A surface crowded with aspartate and glutamate poses an awkward problem for a binder: its carboxylates are costly to strip of water, yet they surround the aromatic rings and exposed strand edge that a partner might grip. Immunity protein 22 from Selenomonas ruminantium presented such a site to a 68-residue minibinder. All structures and outcomes described here were computed, and none was measured in an experiment.

Target sequence: MSDKCVSVFAGNLRDEDELYDYTEFRFNEDAPDDDEYDGYECVCCKDFGIDLAEVDEDFVEVIWKDGQHDLYKLLEGCSYLESFKNEIVNETDDDKMYNSAVLFYNYNYGGKKGTEKAGFTYLGTYAYEE

Starting binder sequence: MILEEMYRQIREALDEGRIVEVRDRRGERTRITAEEFERILREHRGPVQIIAIDPDDGTSVPSYYFRR

Co-folded model of the target and the binder:
């Protein structure tokens, strides 16, 4: 996998604010158990076992599209889509519809495609080109 | 670079007159101008979320986090 890759997750949530709450990176200085949490958290990352030390939150794109959309329409507008769209569409063989996505650029999740947590599914990691 | 691409997309949205909002820690969203966006990038401490609104259906595509 090239160092220019994107790990893609897509799913269905109730509303746009739930998506932003699920995917935000927040330093929680008021956490009840600071010893267990170093104060930095992302619920999506916890669910999928994503190590926050390996993710740069500046390289994360989050997409909300009201309604139900196939994967290609869901991902319209994301960075460098033209360079990986055919691969992800070809490797995601279903008629599933989504309203939410989160994309971790320059991060290889390395999990099993189809892993599902909290209504989101890991759809794979794909090389992209600038 | 991915950061340059994200910056370019936000600037393009602002220059085209699209709604661009900042979302604070309480989930409150405030529409910002290009000048305010540049000020946020210059002065911001901690993560901030910037949301570009699609003019055709009002969905946010894409949104970004900036940590500085």
């Amino acid at each position: 996998m090239s160092d220019k890759c994107v790990s893609v997750f897509a799913g269905n949530l109730r509303d746009e604010d739930e998506l932003y709450d699920y995917t935000e990176f927040r330093f929680n200085e008021d956490a009840p158990d600071d010893d267990e949490y170093d104060g930095y958290e992302c619920v999506c990352c916890k669910d999928f076992g994503i190590d926050l030390a390996e993710v740069d939150e500046d390289f994360v794109e989050v997409i909300w599209k009201d309604g139900q959309h196939d994967l290609y329409k869901l991902l319209e507008g994301c960075s460098y889509l033209e360079s990986f769209k055919n691969e992800i569409v070809n490797e995601t063989d279903d008629d599933k519809m989504y309203n939410s996505a989160v994309l971790f650029y320059n991060y290889n999740y390395g999990g099993k495609k189809g892993t599902e947590k909290a209504g989101f599914t890991y759809l794979g990691t794909y090389a992209y080109e600038e | 670079m991915i950061l340059e691409e994200m910056y370019r997309q936000i600037r393009e949205a602002l220059d085209e007159g699209r709604i661009v909002e900042v979302r604070d820690r309480r989930g409150e969203r405030t529409r910002i101008t290009a000048e305010e966006f540049e000020r946020i990038l210059r002065e911001h401490r901690g993560p901030v979320q910037i949301i570009a609104i699609d003019p055709d259906d009002g969905t946010s595509v894409p949104s970004y986090y900036f940590r500085r």

In the starting model, the binder's fourth strand paired with the target's backbone at V62 and W64, while its first helix lay against target F59, Y80 and Y105. Binder R23 formed salt bridges with target D17, D21 and E24, and binder R29 with target E16.

## Trial 1: positions 23, 62 and 63

The variant with R to Y at position 23, P to V at position 62 and S to Y at position 63 was predicted to bind far worse than the start. Originally, binder R23 had reached acidic partners from the first strand, while in the fourth strand P62 had touched target E61 and G77, and S63 had hydrogen-bonded to the backbone of target V62. The variant could not be placed reliably. Losing the arginine's charge was a plausible cause, but the edits were not separated, and all were discarded.

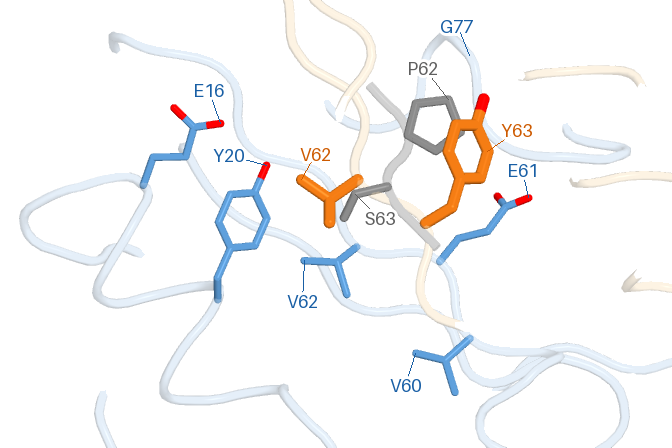
P to V at position 62 and S to Y at position 63, overlaid on the earlier pose near target Y20, E61 and V62, with old side chains gray, new ones orange and target residues blue. Dashes in these pictures mark polar contacts in a single prediction; the text goes by what most predictions agree on, which may be fewer bonds.

## Trial 2: position 62

With P to L at position 62, predicted binding was stronger than at the start. The leucine kept the contact with target E61 and touched I63 in place of G77. Proline has no backbone NH and fits poorly in most strands, so leucine may have offered a more regular backbone along with a useful nonpolar side chain. This became the best design so far.

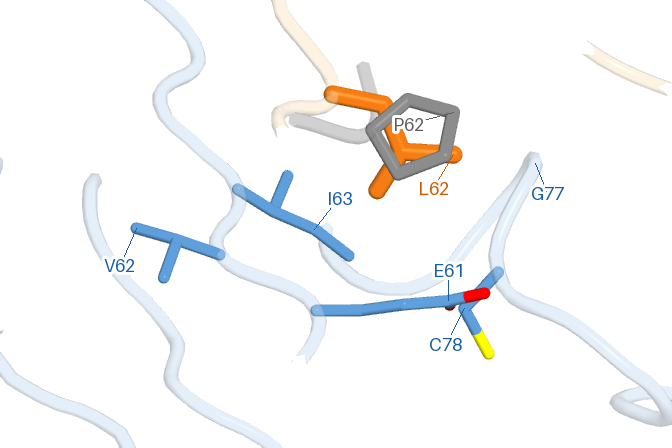
P to L at position 62, with target E61, I63 and G77.

## Trial 3: positions 29, 57 and 66

After R to A at position 29, D to T at position 57 and F to N at position 66, computed affinity fell far below that of the best design so far. Binder position 29 lost its salt bridge to target E16. Binder position 57 lost another to target K73, though it also shed a like charge near target E76, and position 66 only grazed target D58 before and after. The missing charge pairs may explain the drop, but no single edit could be blamed. None was kept.

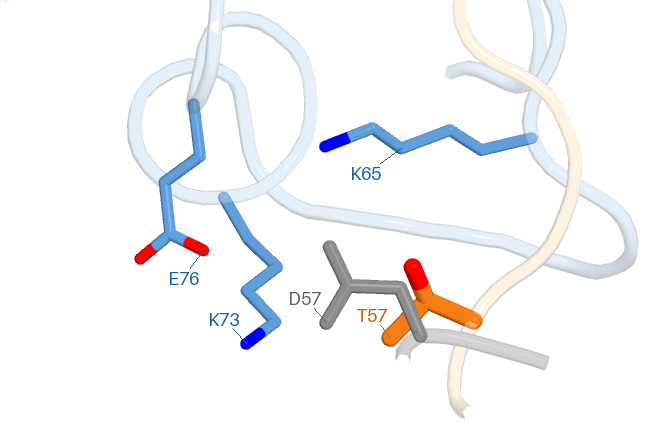
D to T at position 57, with target K65, K73 and E76.

## Trial 4: position 51

The binder carrying I to Y at position 51 was predicted to underperform the best design so far by a wide margin. Both side chains rested against target Y20 from the third strand, so that contact did not explain the loss. The larger ring may have been hard to accommodate. Isoleucine stayed.

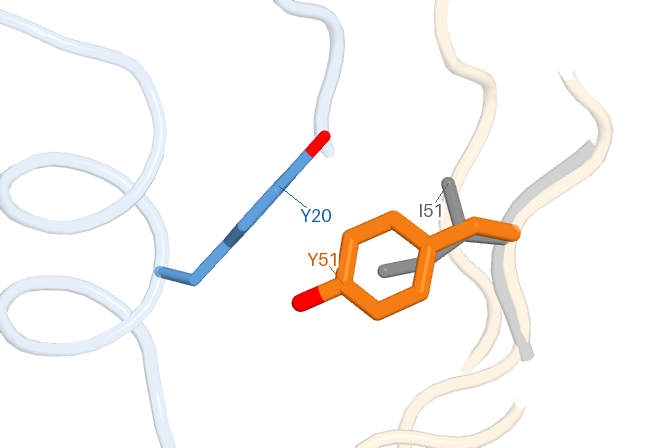
I to Y at position 51, beside target Y20.

## Trial 5: positions 5 and 62

Following E to A at position 5 and L to I at position 62, modelled binding was essentially unaltered. In the helix, alanine still touched target Y80 but no longer S79. Binder I62 lay against target Y20 and V62, pairing with the latter's backbone, whereas leucine had met E61 and I63. Either aliphatic side chain seemed acceptable, although the edits could have offset each other. Neither was carried forward.

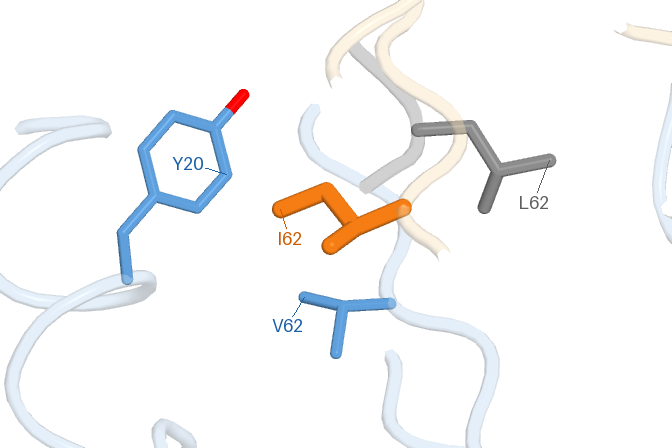
L to I at position 62 near target Y20 and V62, with the old binder laid onto the new pose.

## Trial 6: positions 9 and 16

The variant with Q to N at position 9 and E to A at position 16 behaved as an improved binder in the prediction. The shorter amide kept the hydrogen bond to target S79, and binder position 16, further along the helix, had no lasting target contact in either form. The contacts therefore left the gain unexplained. A less flexible amide or less negative charge facing an acidic protein might have helped. Both edits entered the best design so far.

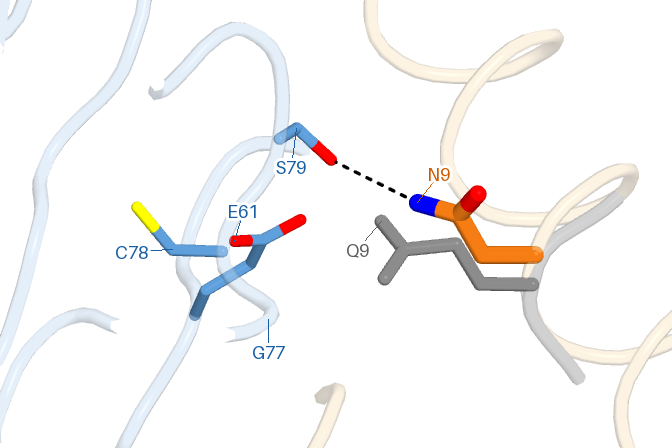
Q to N at position 9, with target E61, G77 and S79.

## Trial 7: position 51

With I to Q at position 51, binding was predicted to be about as strong as in the best design so far. Glutamine replaced the nonpolar contact with target Y20 by a hydrogen bond to the same residue. This suggested that tyrosine's trouble here had been bulk or shape more than polarity. Isoleucine was retained.

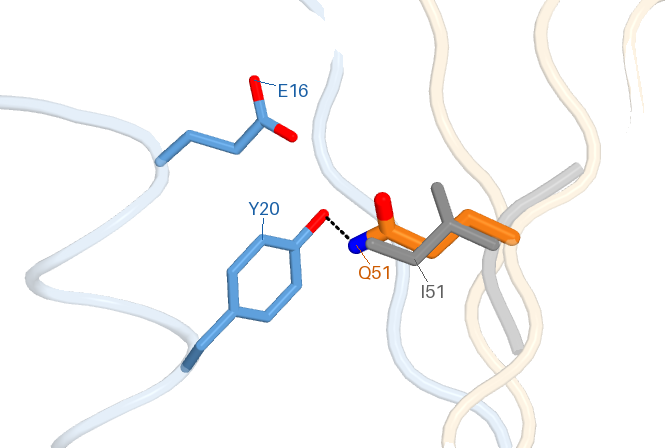
I to Q at position 51, with target E16 and Y20.

## Trial 8: positions 1, 65 and 66

After M to S at position 1, Y to F at position 65 and F to R at position 66, predicted affinity improved. Binder position 1 still held target Y80 and E130 through its backbone. Binder Y65 had hydrogen-bonded to target T23 and touched E24 and V62, whereas phenylalanine found no steady partner. In the following loop, binder R66 turned a glancing contact with target D58 into a salt bridge.

That charge pair was an appealing explanation, but the edits came together and the pose also shifted. Binder M6 now reached target Y105, and binder D57 paired with target K65. All three edits joined the best design so far.

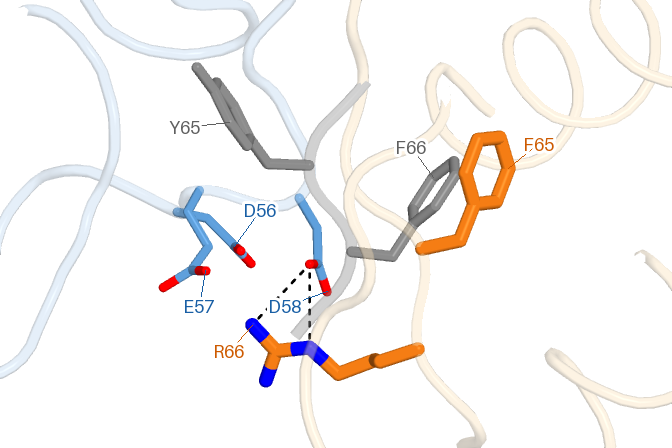
Y to F at position 65 and F to R at position 66 near target D56, E57 and D58, with the old binder laid onto the new pose.

## Trial 9: positions 6, 9 and 64

Carrying M to K at position 6, N to G at position 9 and Y to L at position 64, the binder fell far short of the best design so far in predicted binding. Lysine gave up methionine's contacts with target F59 and Y105 and hydrogen-bonded to the backbone of target D58 and V60. Glycine lost the hydrogen bond to target S79, and leucine met target F25 and V60 in place of E24 and E57. This trial alone could not apportion the loss. The edits were dropped.

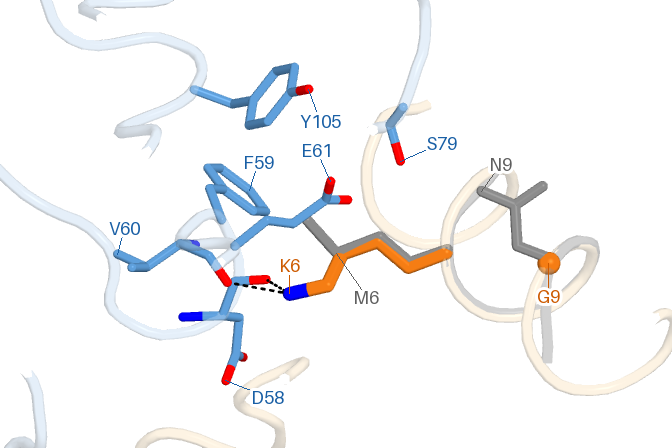
M to K at position 6 and N to G at position 9, with target F59, S79 and Y105.

## Trial 10: position 47

Following P to Y at position 47, computed binding was reduced. The proline in this binder loop had touched target E57. Tyrosine kept that contact, added a hydrogen bond to it and reached target Y40, while binder M6 lost target Y105. The new contacts may not have repaid the loss of proline's rigidity, and proline stayed.

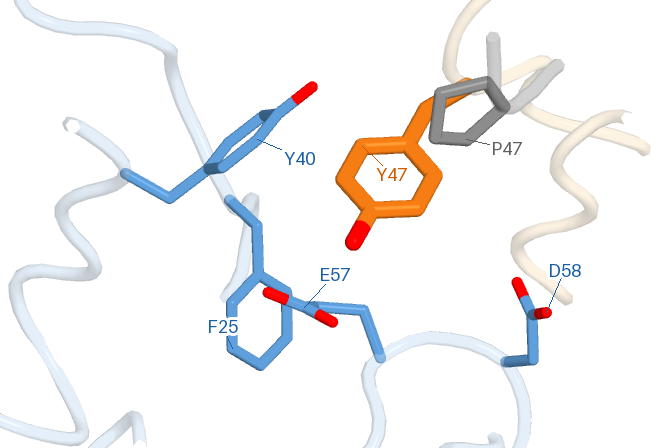
P to Y at position 47, with target Y40 and E57.

## Trial 11: position 64

The variant with Y to L at position 64 alone was modelled as a weaker binder than the best design so far. This fourth-strand residue traded target E24 and E57 for F25, and binder L3 and M6 both came away from target F59. The tyrosine may therefore have helped seat the helix as well as its own strand. It was retained.

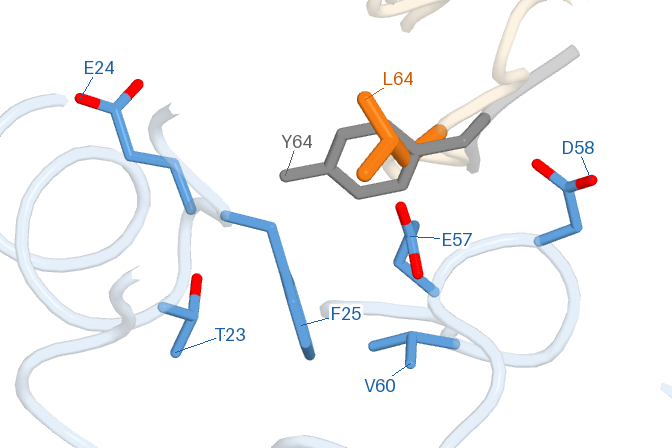
Y to L at position 64, with target E24, F25 and E57.

## Trial 12: position 62

With L to H at position 62, the predicted association was far weaker than in the best design so far. In the current pose, leucine lay against target Y20 and V62 and paired with the backbone of V62. Histidine preserved all this and added hydrogen bonds to target E16 and Y20. A likely reading was that stripping water from the polar ring cost more than those bonds returned. Leucine stayed.

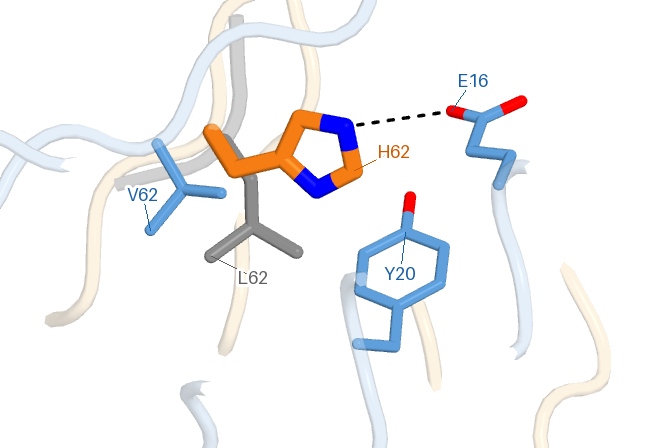
L to H at position 62, with target E16, Y20 and V62.

## Trial 13: position 3

Expected affinity after L to V at position 3 was about unchanged. The smaller helix residue let go of target D58 but stayed against F59, suggesting that the nonpolar contact was the one that mattered. The edit was not adopted.

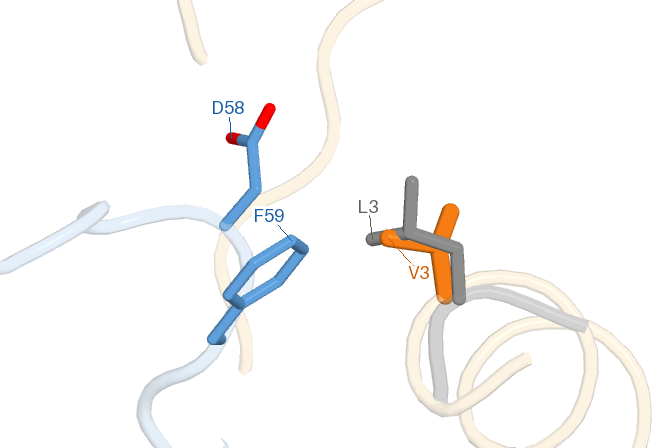
L to V at position 3, with target D58 and F59.

## Trial 14: positions 6 and 64

The binder carrying M to K at position 6 and Y to L at position 64 underperformed the best design so far in predicted binding. Lysine again left target F59 and Y105 and bonded to the backbone of target D58, while leucine kept target E57 but lost E24. The drop resembled that from the position 64 edit alone, so lysine's own cost was unclear. It was milder than in trial 9, which suggested that glycine at position 9 had done additional harm, perhaps by losing the hydrogen bond or loosening the helix. Neither edit was kept.

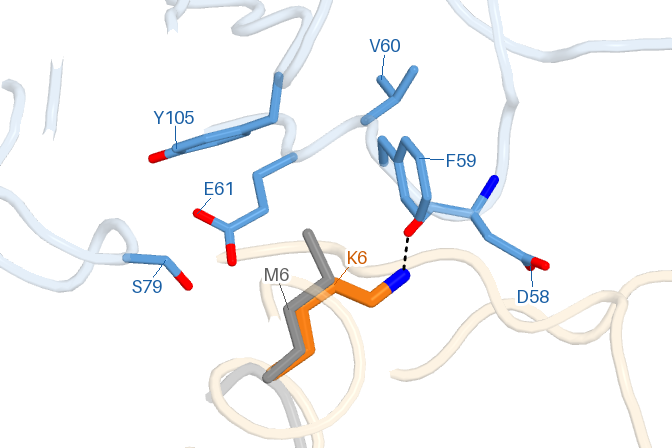
M to K at position 6, with target D58, F59, E61 and Y105.

## Trial 15: positions 3 and 64

Following L to V at position 3 and Y to L at position 64, modelled binding was reduced. Valine kept target F59 without D58, and leucine kept target E57 without E24. The earlier single edits pointed to position 64 as the probable cause. The pair was discarded.

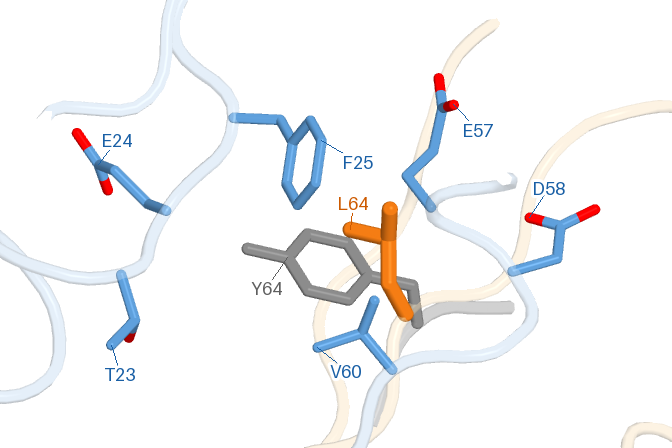
Y to L at position 64, with target E24, E57 and D58.

## Trial 16: positions 62 and 64

The variant with L to H at position 62 and Y to W at position 64 was predicted to be a poorer binder than the best design so far. Histidine stayed paired with target V62 but lost leucine's contact with Y20, and tryptophan touched target E24 but not E57. The loss was smaller than with histidine alone, so tryptophan may have partly compensated, though it was never tried by itself. Neither edit was adopted.

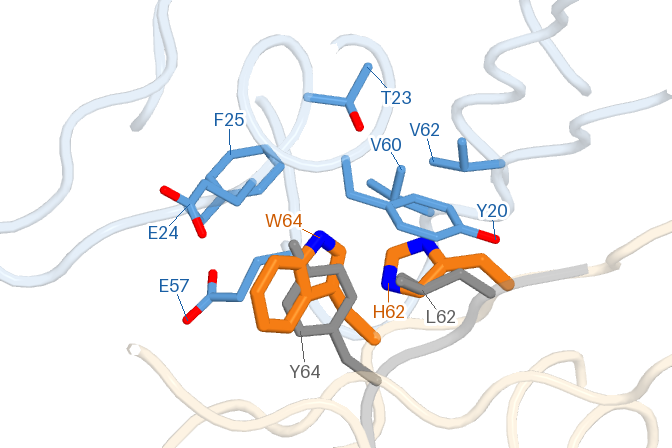
L to H at position 62 and Y to W at position 64, with target Y20, E24, E57 and V62.

## The final design and what the target favored

The best design overall came from trial 8 and was predicted to bind far better than the start, with a confidently modelled interface. It carried the edits of trials 2, 6 and 8, giving binder S1, N9, A16, L62, F65 and R66.

Final binder sequence: SILEEMYRNIREALDAGRIVEVRDRRGERTRITAEEFERILREHRGPVQIIAIDPDDGTSVLSYFRRR

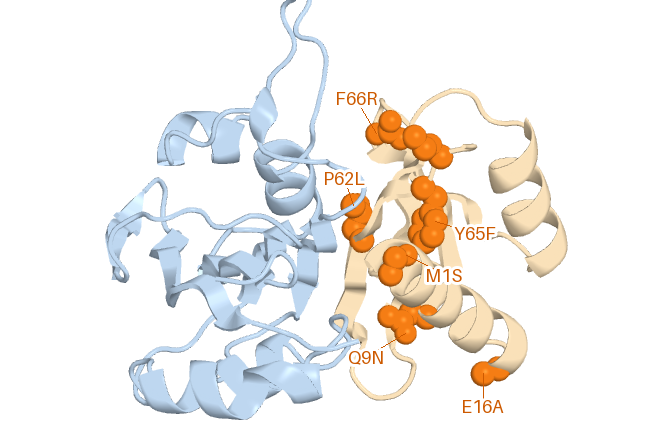
The whole final complex, with the target pale blue, the binder pale orange and side chains that differ from the start as orange spheres.

The predictions favored a binder strand paired with the target's backbone at V62 and W64, with an aliphatic side chain at binder position 62 and tyrosine over leucine at 64. In the helix, nonpolar residues at positions 2, 3 and 6 covered the aromatic patch around target F59, and an amide at position 9 reached target S79. Binder position 51 accepted isoleucine or glutamine beside target Y20. Around this core, binder arginines at 23, 29, 66 and 68 met the target's carboxylates, although their individual contributions were not isolated.

The predictions disfavored histidine at binder position 62, tyrosine at 47 or 51, leucine at 64, probably glycine at 9, and combinations that removed salt bridges. Extra hydrogen bonds were no guarantee of a gain: the models preferred well-fitted nonpolar contacts at the center and complementary charge around the rim.